Side-chain edits in a minibinder for a DUF4878 protein

The target, a DUF4878 domain-containing protein from Chitinophagaceae: MKSFIWIILILLAACTGKQPEYRKAEDALDAGREYINATLQGDFSRAAFYTVTDEKNKQLLLLTEKNYREKDKEGRQQYRTASINIAEVKELTDSTTAIHYSNSFDKEPHILQVVKRNQTWLVDLGSSQ

The starting binder, a 67-residue helical design: SEEEEEENKKILMELLKRYYQLYFQGDADPEILKKIKQLLKEYEKTDDEEKKEEIRKEIEELFKELQ

Predicted complex (target, then binder):
Amino acid sequence: MKSFIWIILILLAACTGKQPEYRKAEDALDAGREYINATLQGDFSRAAFYTVTDEKNKQLLLLTEKNYREKDKEGRQQYRTASINIAEVKELTDSTTAIHYSNSFDKEPHILQVVKRNQTWLVDLGSSQ
Amino acid sequence: SEEEEEENKKILMELLKRYYQLYFQGDADPEILKKIKQLLKEYEKTDDEEKKEEIRKEIEELFKELQ
């Protein structure tokens, strides 16, 4: 009886851990920068805060996290120190911006789509490349 | 003229690229970056070539403050 109560209390305390408090993005560039930096640093809690909340985006972010965690220790260290090269920023509409960028780790070109939803700028991985 | 418009477009694109790089580096003074962004918008909207040149010079001075 009493041991079970302690187990329940321990589980509840674990579930009530402090949630990170992230600053709302001020504009599309801010959301894009926060997302890109978070993914380079392996901070997927922060990356998720700046990502559209839906099932497609959740699965794409989980894939991004998996790719990060599959790097070996040296790969993750090099990835975290990668620089960002901004090729272009296109304000496609009042609520949509495309950020064309690459990082120095893999040099692959990316297009990050940032959308305004409910007065908040968020990355839409579903329309990103 | 068309030559002036092409040169103005080239200047704007070069200044924007410098702004974006500094913005994403994350170590530049955010208040200075905000001023540069505002001036870049004014540069794009202004039709007066003399005013464009004044704005460009002001942006260059702000970039130097970040050095």

The site spans a target helix bearing Leu29, Asp30 and Arg33, a neighboring acidic loop, and strands bearing Ile84, Ile86, Val89 and Ile99. The binder's first helix presents Tyr20, Gln21, Tyr23 and Phe24 to this surface, while Lys37 on its second helix pairs with target Asp27. All structures and binding effects here are a model's predictions, not measurements. Each mutant is compared with the template, the best design so far.

Phe24Leu gives a large predicted loss. The original ring lies among target Leu29, Arg33, Ile86 and Ile99, and with leucine no reliable complex emerges. Leucine is also hydrophobic, so ring size or shape probably matters.

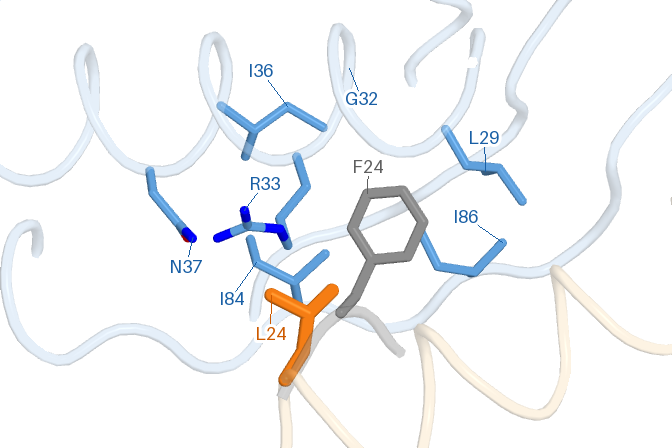
Phe24Leu near target Leu29, Arg33 and Ile86, with the old side chain gray, the new one orange and target residues blue. The close-ups each come from a single predicted structure, whose polar contacts are dashed; some don't hold up in repeat predictions, and the text doesn't count them.

Tyr19Glu/Gln21Asn/Tyr23Phe/Phe24Asn is predicted to bind far more weakly, and its placement is uncertain. It removes the Phe24 ring, deletes the Tyr23 hydroxyl, and shortens Gln21, which hydrogen-bonds to the backbone of target Ile84 and Ile86. Any of these could contribute.

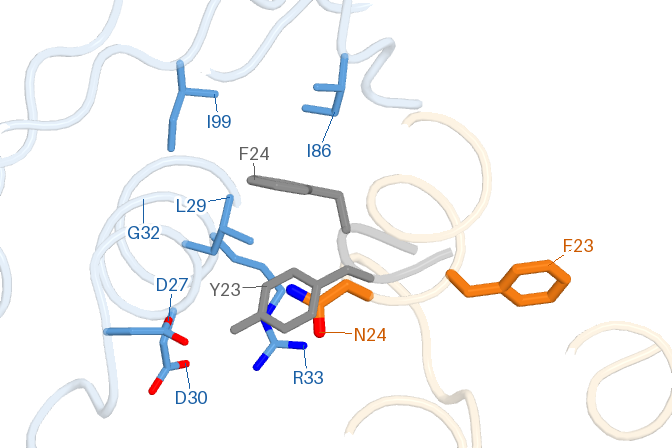
Phe24Asn and Tyr23Phe, overlaid on the template's pose, near target Leu29, Asp30 and Ile86.

Phe24Gln is expected to hurt greatly. Again there is no dependable binding mode, presumably because a polar amide replaces the ring poorly among hydrophobic side chains.

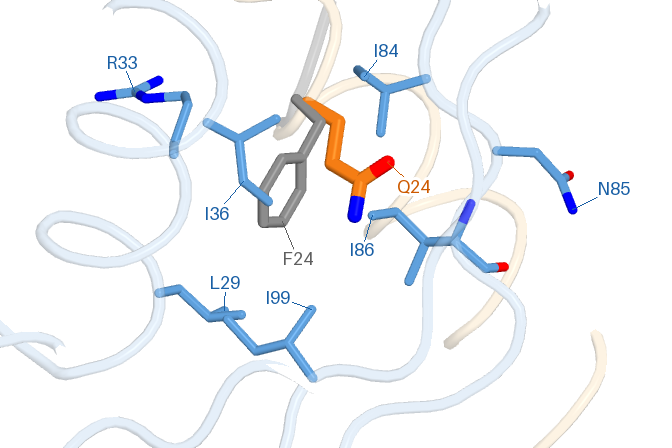
Phe24Gln, overlaid on the template's pose, near target Leu29, Ile86 and Ile99.

Gln25Asn gives a large predicted gain. Glutamine has no lasting contact, whereas asparagine rests against target Ile84 and hydrogen-bonds to its backbone. Binder Phe24 also gains contact with Ile84 and a backbone hydrogen bond to target Asn37. One methylene fewer apparently positions the amide to meet the strand. This mutant becomes the template.

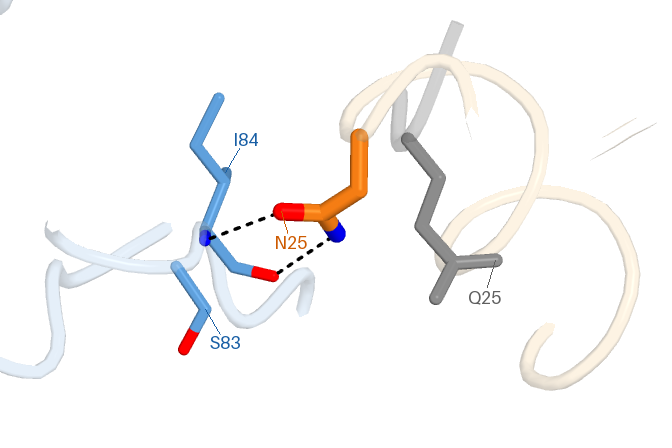
Gln25Asn beside target Ser83 and Ile84.

With Tyr20Phe/Tyr23Leu/Asn25Tyr/Lys37Gly, predicted binding is sharply reduced, and no convincing pose remains. The side chains that bond to target Asp30, Ile84 and Asp27 all change together, so their effects cannot be separated.

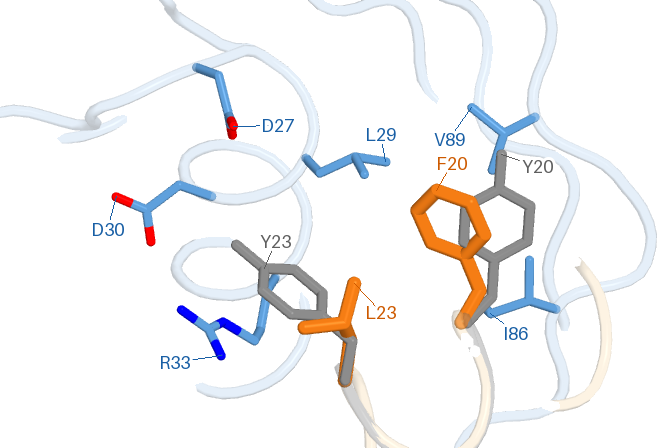
Tyr20Phe and Tyr23Leu, overlaid on the template's pose, near target Leu29, Asp30 and Val89.

Lys17His/Tyr23Ser/Phe24Tyr/Lys37Arg is predicted to diminish binding. The binder shifts, His17 bonds to the backbone of target Ile86, and Arg37 pairs with target Glu26 and Asp27. These additions seemingly fail to offset the losses: Ser23 only grazes target Arg33, and Tyr24 lacks the old contacts with target Ile36 and Ile99.

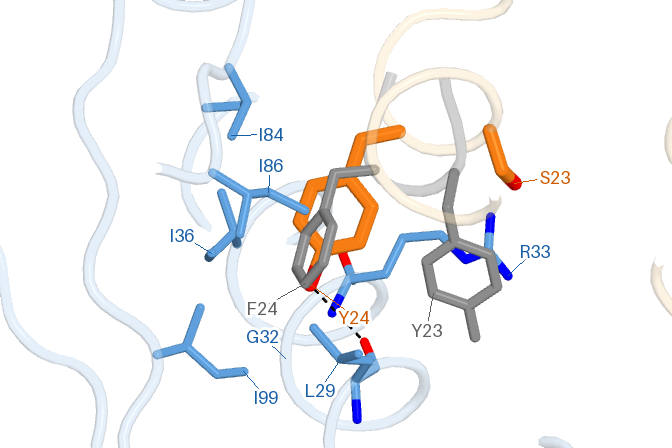
Phe24Tyr and Tyr23Ser near target Leu29, Arg33 and Ile86.

Lys9Glu/Glu14Pro/Asn25Gln/Thr46Ser brings a large predicted loss. Gln25 gives up the bond to target Ile84, and binder Phe24 loses target Ile36, Asn37 and Ile84. The other edits make no lasting contact, although proline may disturb the first helix.

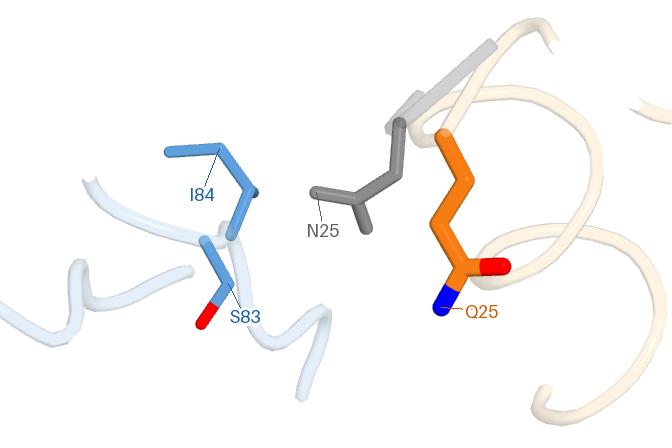
Asn25Gln beside target Ser83 and Ile84.

Tyr19Leu/Gln21Ser/Tyr23Glu/Asn25Ala is expected to hurt badly, and the binder cannot be placed reliably. The amides that grip the target strand are gone, and Glu23 could bring a negative charge near target Asp30.

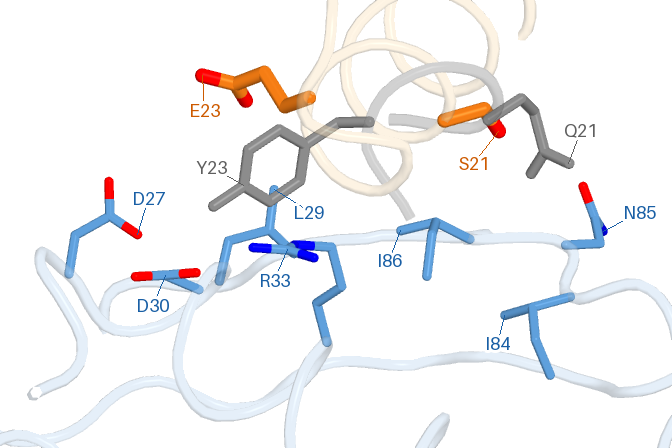
Tyr23Glu and Gln21Ser near target Asp30, Ile84 and Ile86.

Tyr20Trp/Tyr23Trp/Asn25Lys is predicted to bind much more weakly. Both tryptophans touch the target, but Trp23 lacks tyrosine's side-chain hydrogen bonds, and Lys25 loses target Ile84. Binder Phe24 leaves target Leu29 and Ile99, suggesting that the helix sits less snugly.

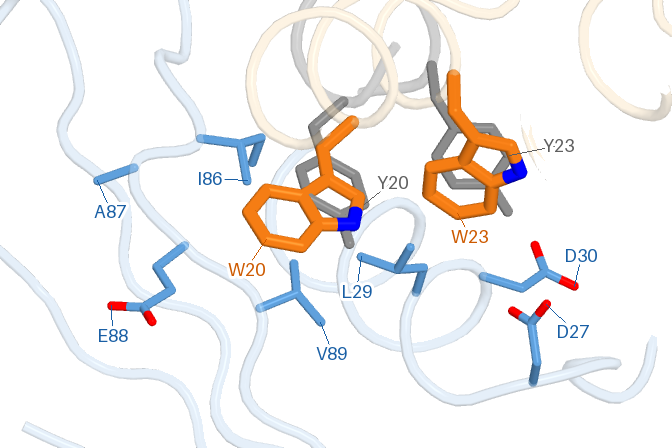
Tyr23Trp and Tyr20Trp near target Leu29, Asp30 and Val89.

For Tyr23Lys/Phe24Tyr/Glu42Gln, predicted binding is greatly reduced, with no trustworthy pose. Glu42 has no lasting contact, so the likelier causes are the lost ring at 23 and a hydroxyl added in the hydrophobic surroundings of 24.

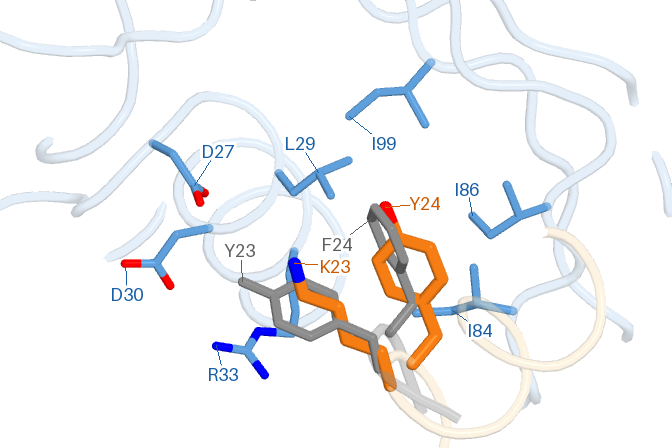
Phe24Tyr and Tyr23Lys, overlaid on the template's pose, near target Leu29, Arg33 and Ile86.

Lys17Gln/Tyr20Trp/Tyr23Trp/Asn25Asp gives a large predicted loss. Gln17 adds a hydrogen bond to the backbone of target Ile86, but Trp23 keeps only target Leu29, and Phe24 again loses packing. Asp25 makes no lasting contact, perhaps because it has asparagine's length without its hydrogen-bond donor.

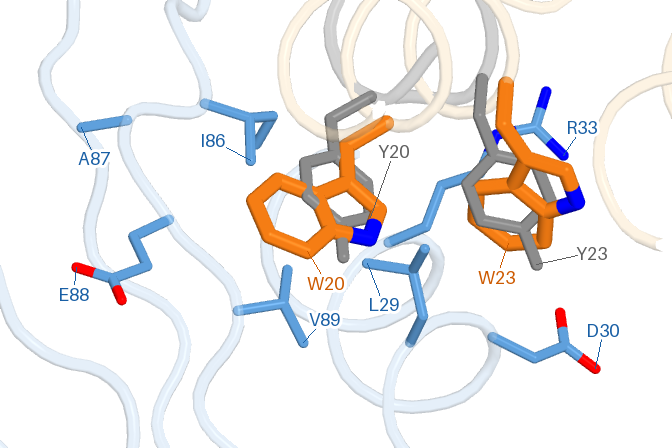
Tyr20Trp and Tyr23Trp near target Leu29, Ile86 and Val89.

Lys9Glu/Leu16Arg/Tyr20Ala/Glu58Gln is predicted to boost binding. Leu16 has no lasting contact, but Arg16 forms a salt bridge with target Glu91. Ala20 still touches target Leu29 and Ile86, and binder Lys17 and Tyr19 settle against target Ala87 and Leu29, respectively. The charge pair and a closer fit may outweigh some lost Phe24 contacts and the lost Asn25 hydrogen bond, though no edit is tested alone. All four enter the template.

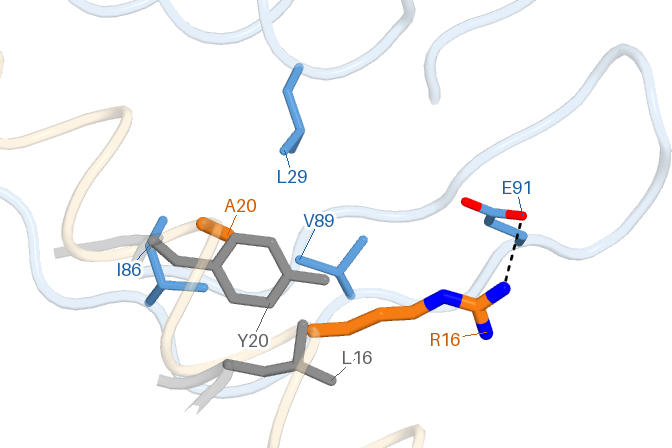
Tyr20Ala and Leu16Arg near target Leu29, Ile86 and Glu91.

Ala28Gly/Glu44Lys/Phe63Leu is expected to help. Glu44 lies near the like charge of target Glu91, whereas Lys44 forms a salt bridge with it. Binder Phe24 regains target Leu29 and Asn37, and the Asn25 hydrogen bond is back. Charge reversal is a plausible cause, but Gly28 and Leu63 could act indirectly. All three are carried forward.

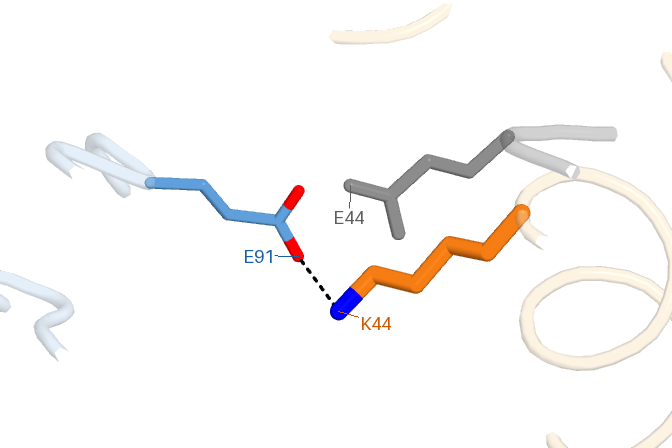
Glu44Lys beside target Glu91, with the old binder overlaid on the new pose.

Ala20Leu/Tyr23Ile/Asn25Phe/Lys37Arg is predicted to diminish binding severely, leaving the pose unresolved. Ile23 and Phe25 cannot make the old side-chain hydrogen bonds to target Asp30 and Ile84, and Leu20 may fit less well than alanine.

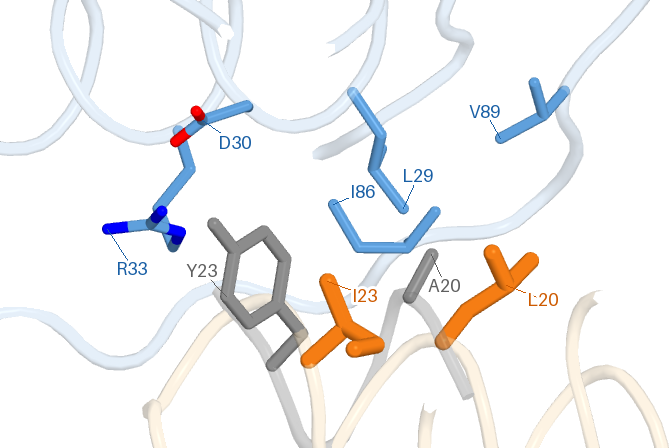
Tyr23Ile and Ala20Leu near target Leu29, Asp30 and Ile86.

With Asn25Gln alone, predicted binding is reduced. The bond to target Ile84 disappears, and binder Phe24 loses target Leu29, Asn37 and Ile99. This reversal supports the inference that the shorter amide helps seat its neighbor.

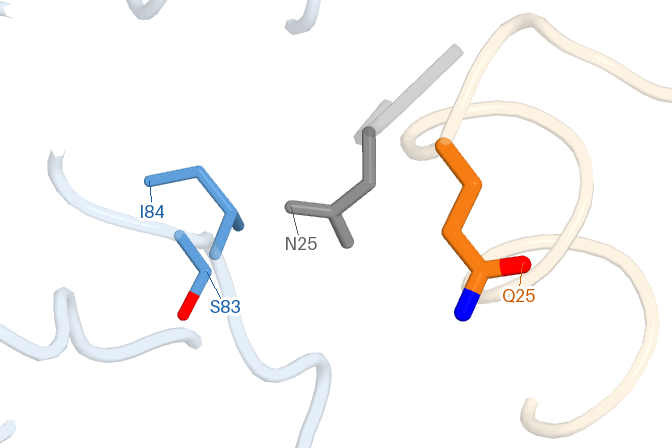
Asn25Gln beside target Ser83 and Ile84.

Tyr19Phe leaves predicted binding essentially unchanged. Either ring lies against target Leu29, so the hydroxyl appears dispensable. The template keeps tyrosine.

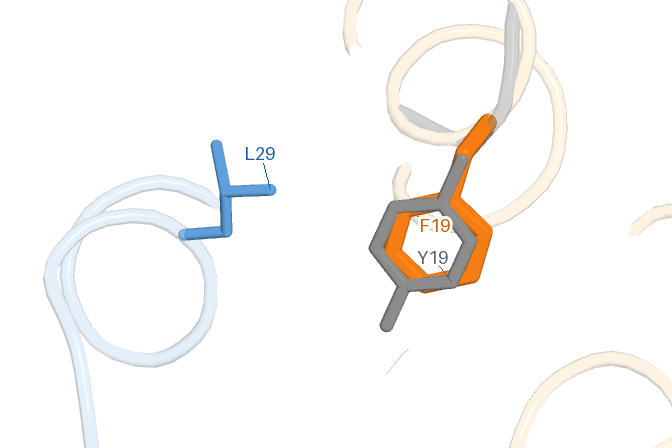
Tyr19Phe beside target Leu29.

Tyr23Phe/Phe24Leu/Lys37Glu/Lys44Ala produces a large predicted loss. The binder shifts, Phe23 loses target Leu29 and Asp30, and Leu24 loses target Ile86 and Ile99. Glu37 pairs with target Arg23 but approaches the like charge of target Glu34, and the salt bridges to target Glu91 vanish.

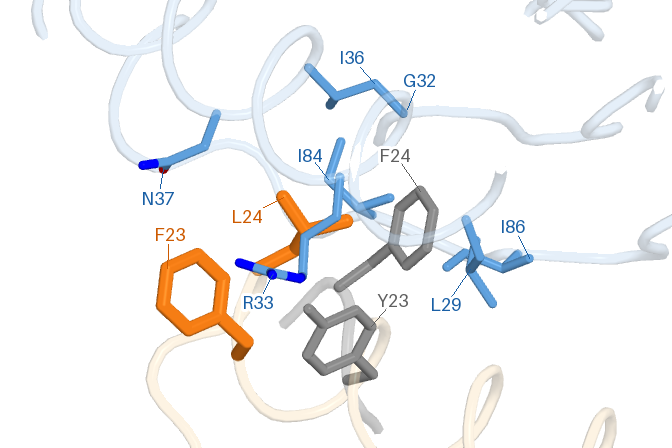
Phe24Leu and Tyr23Phe near target Leu29, Arg33 and Ile84.

Glu6Lys/Asn8Leu/Asn25Gln/Gln38Asn is predicted to bind far more weakly. Gln25 again loses target Ile84, and binder Phe24 loses target Leu29 and Asn37. The other edited positions lack lasting contacts, and the interface does not clearly explain why the loss exceeds that of Asn25Gln alone.

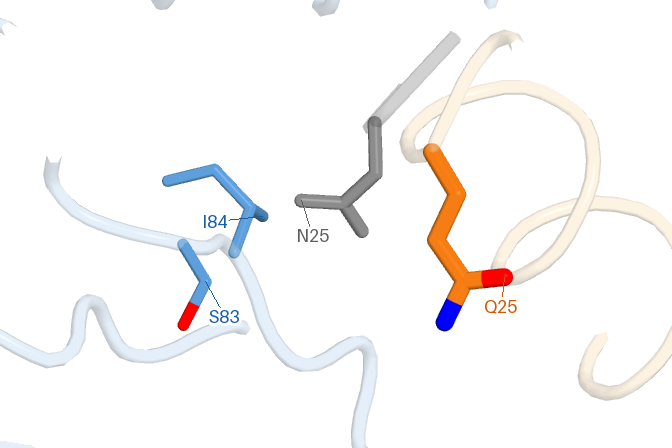
Asn25Gln beside target Ser83 and Ile84.

Tyr23Arg/Phe24Met/Asn25Glu is expected to hurt. Arg23 gains a salt bridge with target Asp27, but Met24 covers less of the hydrophobic patch, and Glu25 loses target Ile84. The new charge pair apparently does not compensate.

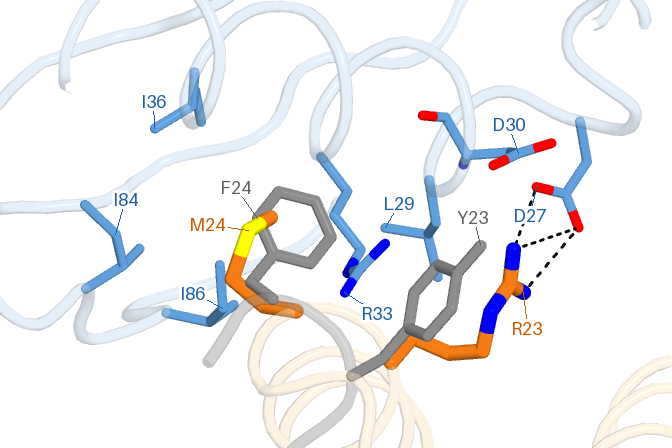
Phe24Met and Tyr23Arg near target Asp27, Arg33 and Ile86.

The best design carries Lys9Glu/Leu16Arg/Tyr20Ala/Gln25Asn/Ala28Gly/Glu44Lys/Glu58Gln/Phe63Leu. It has a confidently modelled interface and is predicted to bind far more tightly than the start.

Its sequence: SEEEEEENEKILMELRKRYAQLYFNGDGDPEILKKIKQLLKEYKKTDDEEKKEEIRKQIEELLKELQ

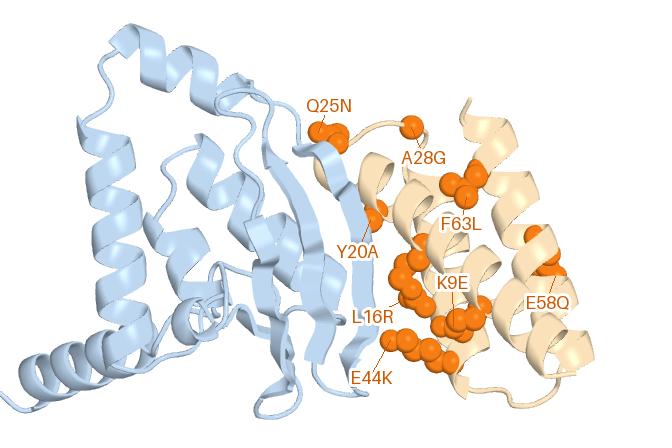
The final complex, with the target pale blue, the binder pale orange and side chains that differ from the start as orange spheres.

For this target, the predictions favor phenylalanine at binder position 24, set into the patch around target Leu29, Ile36, Ile84, Ile86 and Ile99. Beside it, they favor Asn25 and Gln21 for hydrogen bonds to the strand backbone, and Tyr23 for contact with target Leu29, Asp30 and Arg33. Positive side chains suit the acidic rim, with binder Arg16 and Lys44 facing target Glu91, and Lys37 facing target Glu26 and Asp30. Alanine suffices at binder position 20, and either tyrosine or phenylalanine serves at 19.

The changes to avoid are a smaller or polar residue at 24 and a longer amide at 25, each disfavored as a single edit. Replacing Gln21 or Tyr23, putting tryptophan at 20, and placing acids near the target's carboxylates also look unfavorable, although that evidence comes only from combined edits.